Side-chain replacements in a minibinder against a bacterial ketoacyl synthase domain

The target was a bacterial beta-ketoacyl-[acyl-carrier-protein] synthase III C-terminal domain-containing protein.

Target sequence: MRPDALFLAGLAAYLPPVLSAETAAARGWYDPDNLHHDGWTGAAVAGDTPPAEMAVHAARTALARSGVPATDLDLLLYADTFPQGPHCWCPQHHVERLVVGRGIPAIELRQGCAGMLDALDLAAAYLAVPGRRAALLTGADNFGVDPATGPDPALRWRYADNGNTHRGSVLGDAATAAVLSNRGGFARVLSIATRSLSELEELYRGGEPMFPPAHGPDRPFRLGRRFADYDRQHPGALSQALTRLGDARTDLARQVLAEAELPADRVTRVLHVFAGTERYLKHLLDPLGIDPARGLLEFGRGLGHLGVGDQLAGLEHLLLTGQVGPGDHVLMMANGTGASLGCAVLAIDERPEWAW

Starting minibinder: MFDQYRDIFYFLQYIRRKHGIDIDEIDRFFNEILRRLEEQGVRLRDADDLERFLRRNAGDPAFRRLLPLFREFYREYYGDR

In silico complex, binder last:
């Protein structure tokens, strides 16, 4: 979709201190073979800091940077992937209470790693209604706690477990936030689109039963086995499933570029799901004809995959370091479990005063 | 560590794009590689293991065809490992 007037007015990341992959390997948390082959150099580690508290910090910073008064906020969207706290408790209401305090609609989005792109798309539609002005997007995860077994400092490093996972990912903790306005900001949203590939939900469930939920010491979180389970349950179907995911992701990126009237060679930088190796970026960007060097390999490999936070944290980094500025265009790409896809094109119009 | 599903899939999508190999043939290659890995009890630890696996199975014309294509892919995709 092409929003008529939608701006990014404020942006922030809350990035906890990094633990190096070498240190994790020395502590026996990270397999030394992964250190040599998966390319991750570190992960952001929040310790016991609740995700919603990190989200409050990011949201306050983004709002202050935006120049948008809290009285102009008409919507709050909170994206996440992991459990946020007590059963039936709502993290979005914690953030609304502390950052806005007016009882605006506050909605949690559990859309996997694409959830911030879903938030952008929903907010674009919400703000198109006359009389609405601005929205606060935020989200956070802390991957240092297994929902079934409790705190485990090795947990984020075990998601890259050899032979059990298609992902090979190290997970980092963060919060990110954005303030969207229909009245102005340093960047324009030229296009935004989202898609669900619901026929692929079994790929992300694998052999795990839907019910009862996998909570308990006898059913630990094992993300890495789900593709292998799918292959066993559906012999010969895994390649077609992965092809459909990849082709749909490429097609959605082409759609938002076409809607923004932006040729691929005019994409200054790409915001994507963080990866440890250049081969992921080549797989992602070669079909689009975009140089993999326009991604965020070095920044992302030092932080881990931040759940919903990769794209906004990457954008903040590019702005703070002067790697994007006025006249530049940024392609946002996200894919998440479920499968969910999101793409957007941003035009950077101004250098924010908090930037380089 | 080498992820068998992901890195085999990256390889096969590379040759699909660069060499115009039909999607049905890509699916057959993927499934045959996985079947033989299971049948032989082989678990790939790195890209060198995959190359050796293709070489050991090069008696089959399909795997003989894949071997030089994998070496091309390896040069393009594993330069920073």

All structures and binding effects described here were computed rather than measured.

1. Asn31Arg/Asp80Gln lowered predicted affinity relative to the starting design. In the binder's second helix, Asn31 had hydrogen-bonded to the backbone of target Gly236; arginine kept the contact but not the bond. Near the binder's C terminus, neutral Gln80 escaped the like charge of target Glu278 but gave up a salt bridge to target Arg301. Either loss may have outweighed the contacts gained elsewhere.

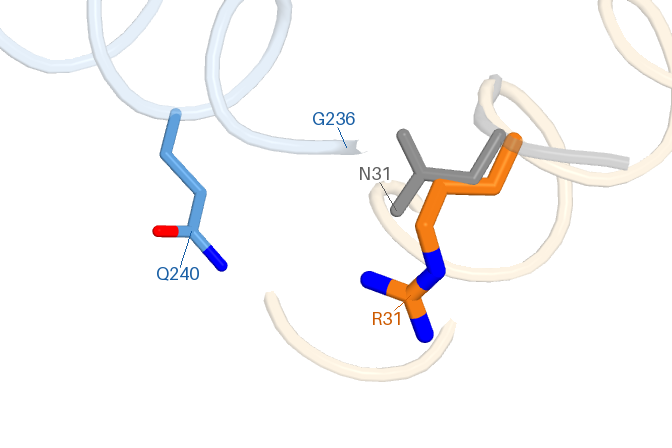
Asn31Arg near target Gly236 and Gln240, with the old side chain gray, the new one orange and target residues blue. Throughout, dashed lines are the polar contacts of just the one model drawn; the text counts only contacts that most of the models share.

2. With Phe9His/Tyr10His, the modelled interface deteriorated sharply. Both positions lay in the binder's first helix. His9 still met target Leu242 and Thr243 but no longer reached His283. Tyr10 had rested against target Arg279, Tyr280 and His283, whereas the smaller His10 held only His283, albeit with a hydrogen bond. Binder Gln13 and Arg17 also lost packing. Reduced aromatic coverage was a plausible cause, though the replacements were not tested singly.

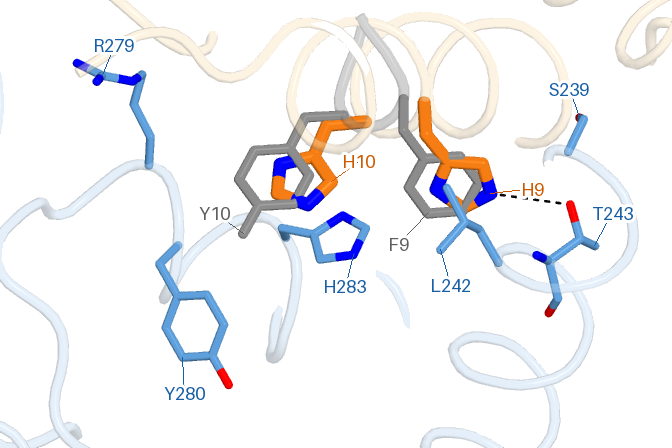
Phe9His/Tyr10His with target Leu242, Thr243, Arg279, Tyr280 and His283.

3. Asp27His/Arg45Tyr ranked higher than the start and became the best design so far. In the second helix, His27 preserved the aspartate's hydrogen bond to target Ser239 while laying its ring against Ser239, Gln240 and Thr243. In a binder loop, Tyr45 reached target Asn164, where arginine had found no lasting partner. Both added packing without sacrificing a bond, so either could have supplied the gain.

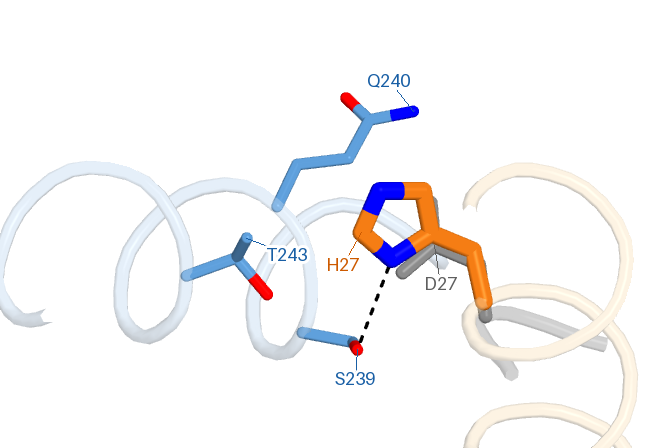
Asp27His beside target Ser239, Gln240 and Thr243.

4. Met1Leu/Arg16Asn was predicted to be highly damaging. The binder's N-terminal methionine had only grazed target Arg167, and leucine made no stable contact. The larger change came in the first helix, where short, neutral Asn16 could not reproduce the arginine's salt bridge to target Asp247. Neighbouring binder Arg17 lost its bridge to target Asp286 too, suggesting that these charge pairs helped anchor the helix.

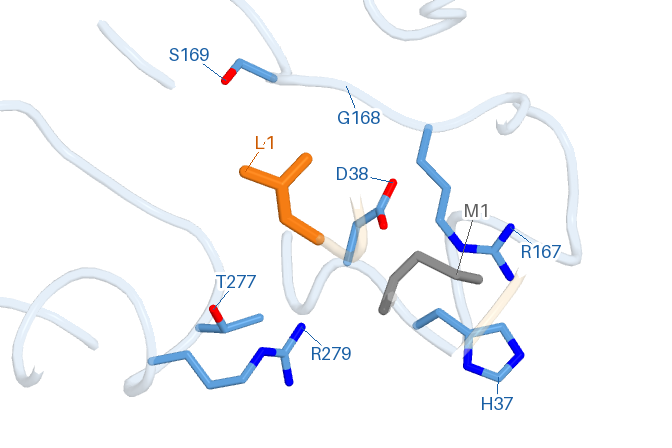
Met1Leu near target His37, Asp38 and Arg167.

5. Phe9Ile/Leu34Gln left predicted affinity about the same and was not kept. Ile9 retained target Leu242 and exchanged Thr243 and His283 for Ser239, while binder Tyr5 gained contacts with target Phe227 and Asp231. In the second helix, Gln34 gave up only a marginal contact with that aspartate. Position 9 apparently did not require an aromatic ring.

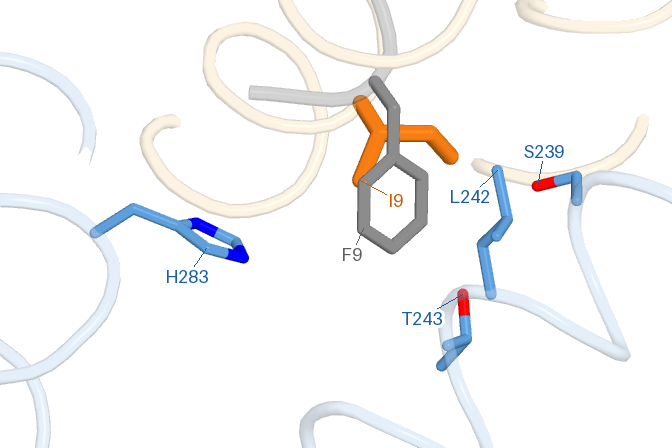
Phe9Ile among target Ser239, Leu242, Thr243 and His283.

6. Predicted affinity fell with Phe9Gln/Phe30Gly. Gln9 stayed against target Leu242 and hydrogen-bonded to Thr243. Glycine, however, removed the second-helix ring that had covered target Leu238 and Ser239. Binder Ile23 also lost target Thr243, and binder His27 lost its bond to target Ser239. The missing ring, together with glycine's poor helix propensity, may have loosened this helix.

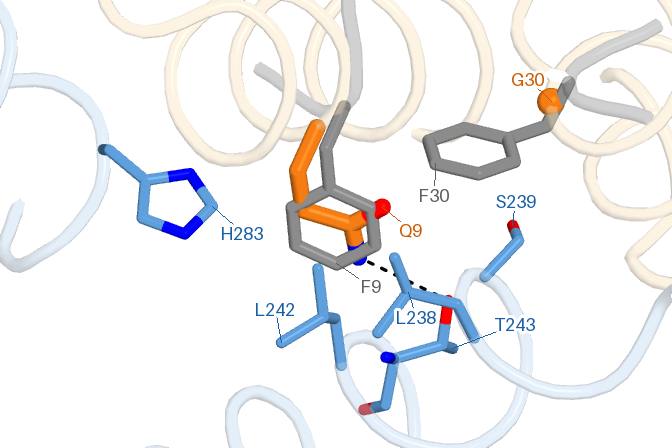
Phe9Gln/Phe30Gly with target Leu238, Ser239, Leu242 and Thr243.

7. Asp3Gln/Gln4Met/Tyr5Gln was predicted to be tolerated, with no clear gain, and was not carried forward. Near the binder's N terminus, Gln3 turned a loose approach into packing and a backbone-to-backbone hydrogen bond with target Thr165. Position 4 remained peripheral. Gln5 kept target His166 but lost the tyrosine's contacts with Ala228 and Leu238. Gains and losses may have cancelled.

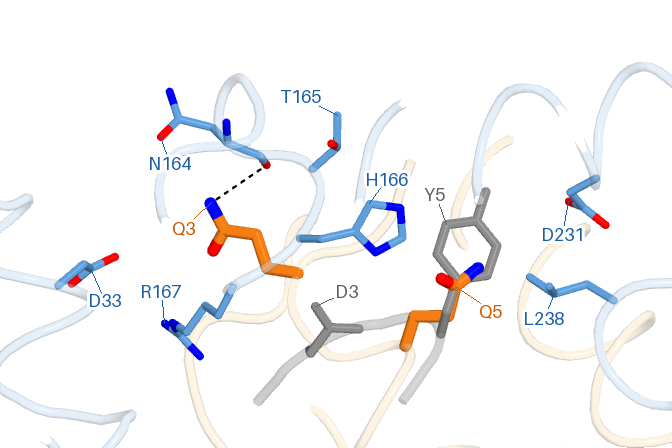
Asp3Gln/Tyr5Gln near target Thr165, His166 and Leu238.

8. Gln13Leu/Tyr77Asp ranked far lower than the best design so far. In the first helix, Gln13 had hydrogen-bonded to target Thr243 and leaned on His283; in the fourth, Tyr77 had lain against target Arg279 and Lys282 and bonded to Asp286. The mutant could not be placed reliably on the target, so its contacts were unknown. On chemical grounds, leucine could not make the glutamine's bond, and aspartate might have repelled target Asp286.

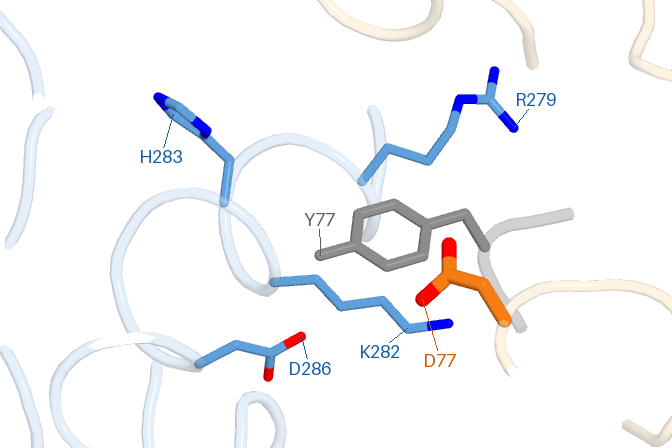
Tyr77Asp with target Arg279, Lys282, His283 and Asp286.

9. Met1Arg/Ile23Met ranked lower. Arg1 replaced a glancing contact with a salt bridge to target Asp31 and packing against His37. In the second helix, Met23 met target Thr243 just as isoleucine had. These contacts did not explain the decline, a reminder that a new salt bridge need not improve a design.

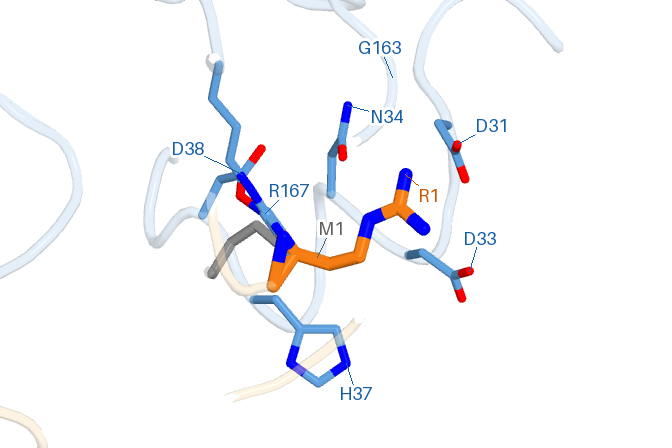
Met1Arg near target Asp31 and His37.

10. The modelled interface deteriorated with Phe30Tyr/Leu44Phe. Tyr30 covered the same target residues as phenylalanine, Leu238 and Ser239, while loop residue Phe44 lost the leucine's faint contact with target Thr165. An added hydroxyl beside a nonpolar patch might have been unfavorable, but the contacts offered no clear cause.

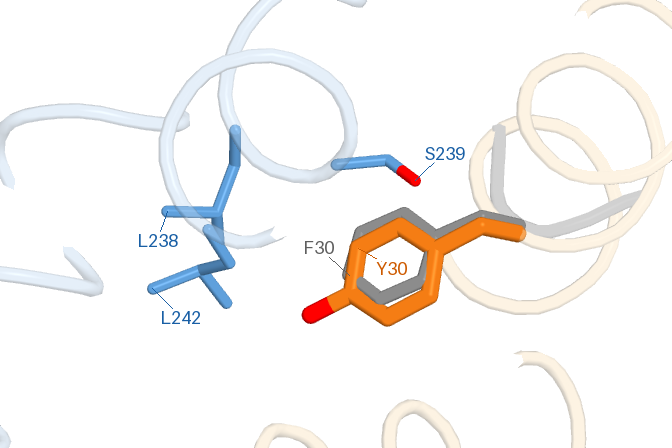
Phe30Tyr beside target Leu238, Ser239 and Leu242.

11. Arg17Lys/Tyr45His/Glu76Tyr reduced predicted affinity. Despite keeping the positive charge, Lys17 lost the arginine's salt bridge to target Asp286 and its packing against Asp286 and Pro287. His45 let go of target Asn164. In the fourth helix, Tyr76 kept a backbone bond to target Lys282 and added packing there and on Asp286. It also hydrogen-bonded to Asp286, but binder Tyr77 lost its own bond to that residue, so the gain was partly an exchange.

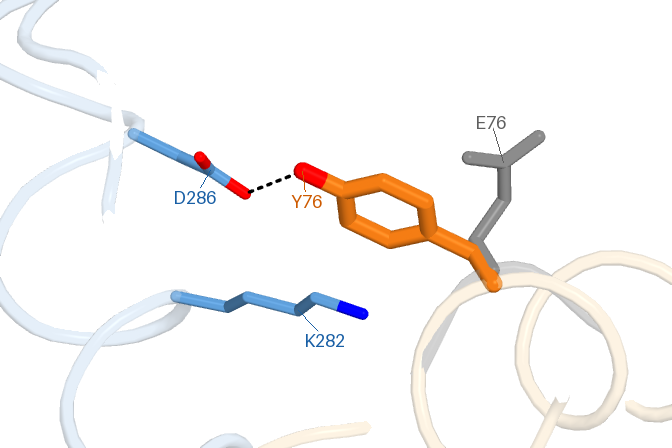
Glu76Tyr beside target Lys282 and Asp286.

12. Predicted affinity fell steeply with Arg16Lys/Tyr77Met. Lys16 failed to maintain the salt bridge to target Asp247, perhaps lacking the reach and broad hydrogen-bonding group of arginine. Met77 preserved packing against target Arg279 and Lys282 but had no hydroxyl to offer Asp286. Retaining charge and packing thus seemed insufficient when the specific polar interactions disappeared.

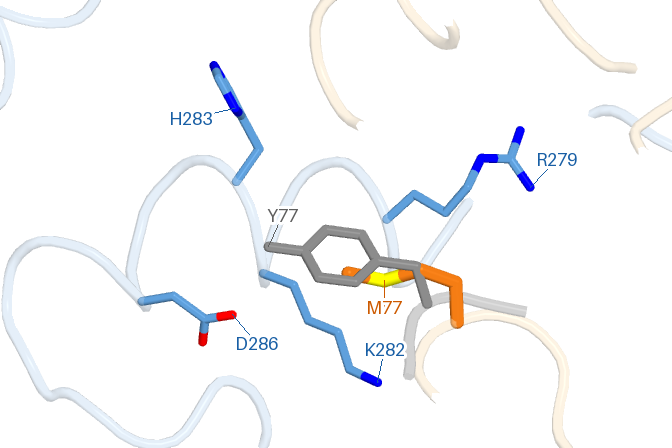
Tyr77Met with target Arg279, Lys282 and Asp286.

13. Met1Gly/Phe9His/Arg43Glu was predicted to be advantageous and became the best design so far. Gly1 made backbone hydrogen bonds to target Asp38 and Arg279, possibly because a terminus without a side chain could approach more closely. Loop residue Glu43 settled against target Thr165, which arginine had only brushed. His9 kept target Leu242 and Thr243 but lost His283, as in mutant 2. No replacement could be credited alone, but this result cast suspicion on Tyr10His for that earlier decline.

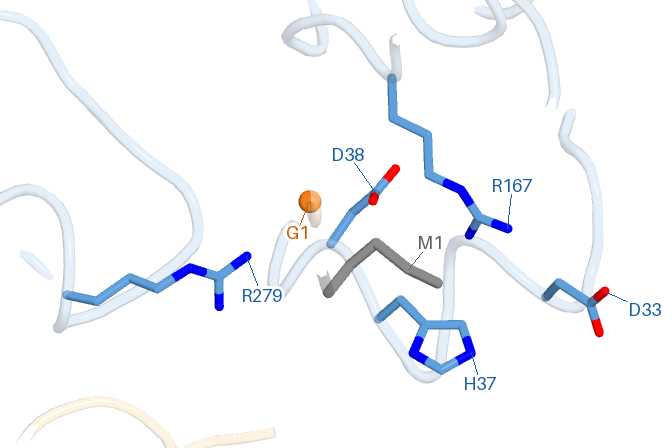
Met1Gly near target Asp38, Arg167 and Arg279.

14. Asp3Gln/Phe30Leu ranked far lower than mutant 13, and the binder shifted on the target. Gln3 moved from target His166 to His37 and Asp38, while Leu30 kept target Ser239 but lost Leu238. Although new polar contacts formed, binder Gly1 lost its backbone bonds and binder Tyr5 left target Ala228. Since Asp3Gln had been tolerated in mutant 7, losing the ring was the likelier cause, although the surrounding sequence differed.

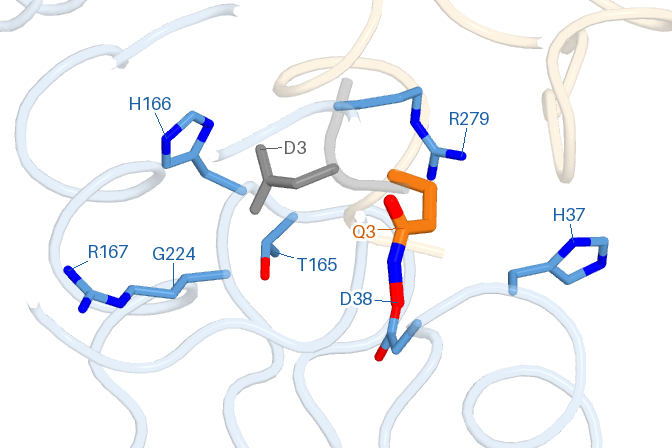
Asp3Gln near target His37, Asp38 and His166.

15. Under Tyr10Trp/Leu44Gln, predicted affinity fell. Trp10 met the same target residues as tyrosine, Arg279, Tyr280 and His283, and Gln44 gained packing against target Asn164. Yet target Arg279 lost both its hydrogen bond to the backbone of binder Gly1 and its salt bridge to binder Asp7. The bulkier ring may have disturbed this arginine.

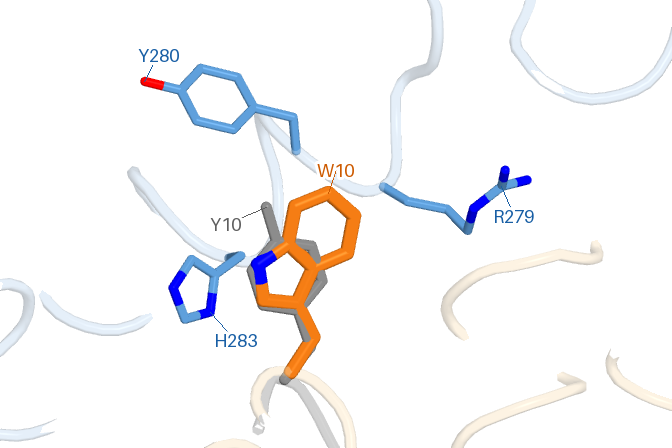
Tyr10Trp against target Arg279, Tyr280 and His283.

Mutant 13 was the best design overall. It carried Met1Gly/Phe9His/Asp27His/Arg43Glu/Arg45Tyr, ranked far higher than the start and had a confidently modelled interface.

Final sequence: GFDQYRDIHYFLQYIRRKHGIDIDEIHRFFNEILRRLEEQGVELYDADDLERFLRRNAGDPAFRRLLPLFREFYREYYGDR

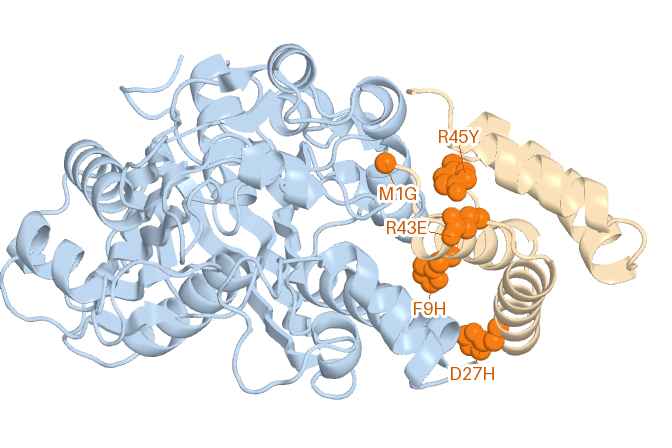
The final complex, with the target pale blue, the binder pale orange and side chains that differ from the start as orange spheres.

Because replacements came in groups, preferences at single positions remained inferences. The predictions favored an aromatic core of binder Tyr10 against target Arg279, Tyr280 and His283, and binder Phe30 against target Leu238 and Ser239. Around it, they favored specific polar pairs: binder Asp7 with target Arg279, binder Gln13 with target Thr243, binder Arg16 with target Asp247, and binder Arg17 and Tyr77 with target Asp286. The gains came with glycine at the binder's N terminus, a hydrogen-bonding ring at position 27, and Glu43 and Tyr45 beside the target's Asn164–Thr165 loop. Position 9 accepted isoleucine or histidine against target Leu242. The predictions argued against resizing the rings at binder positions 10 and 30, substituting lysine for Arg16 or Arg17, or removing the hydrogen-bonding group of Tyr77.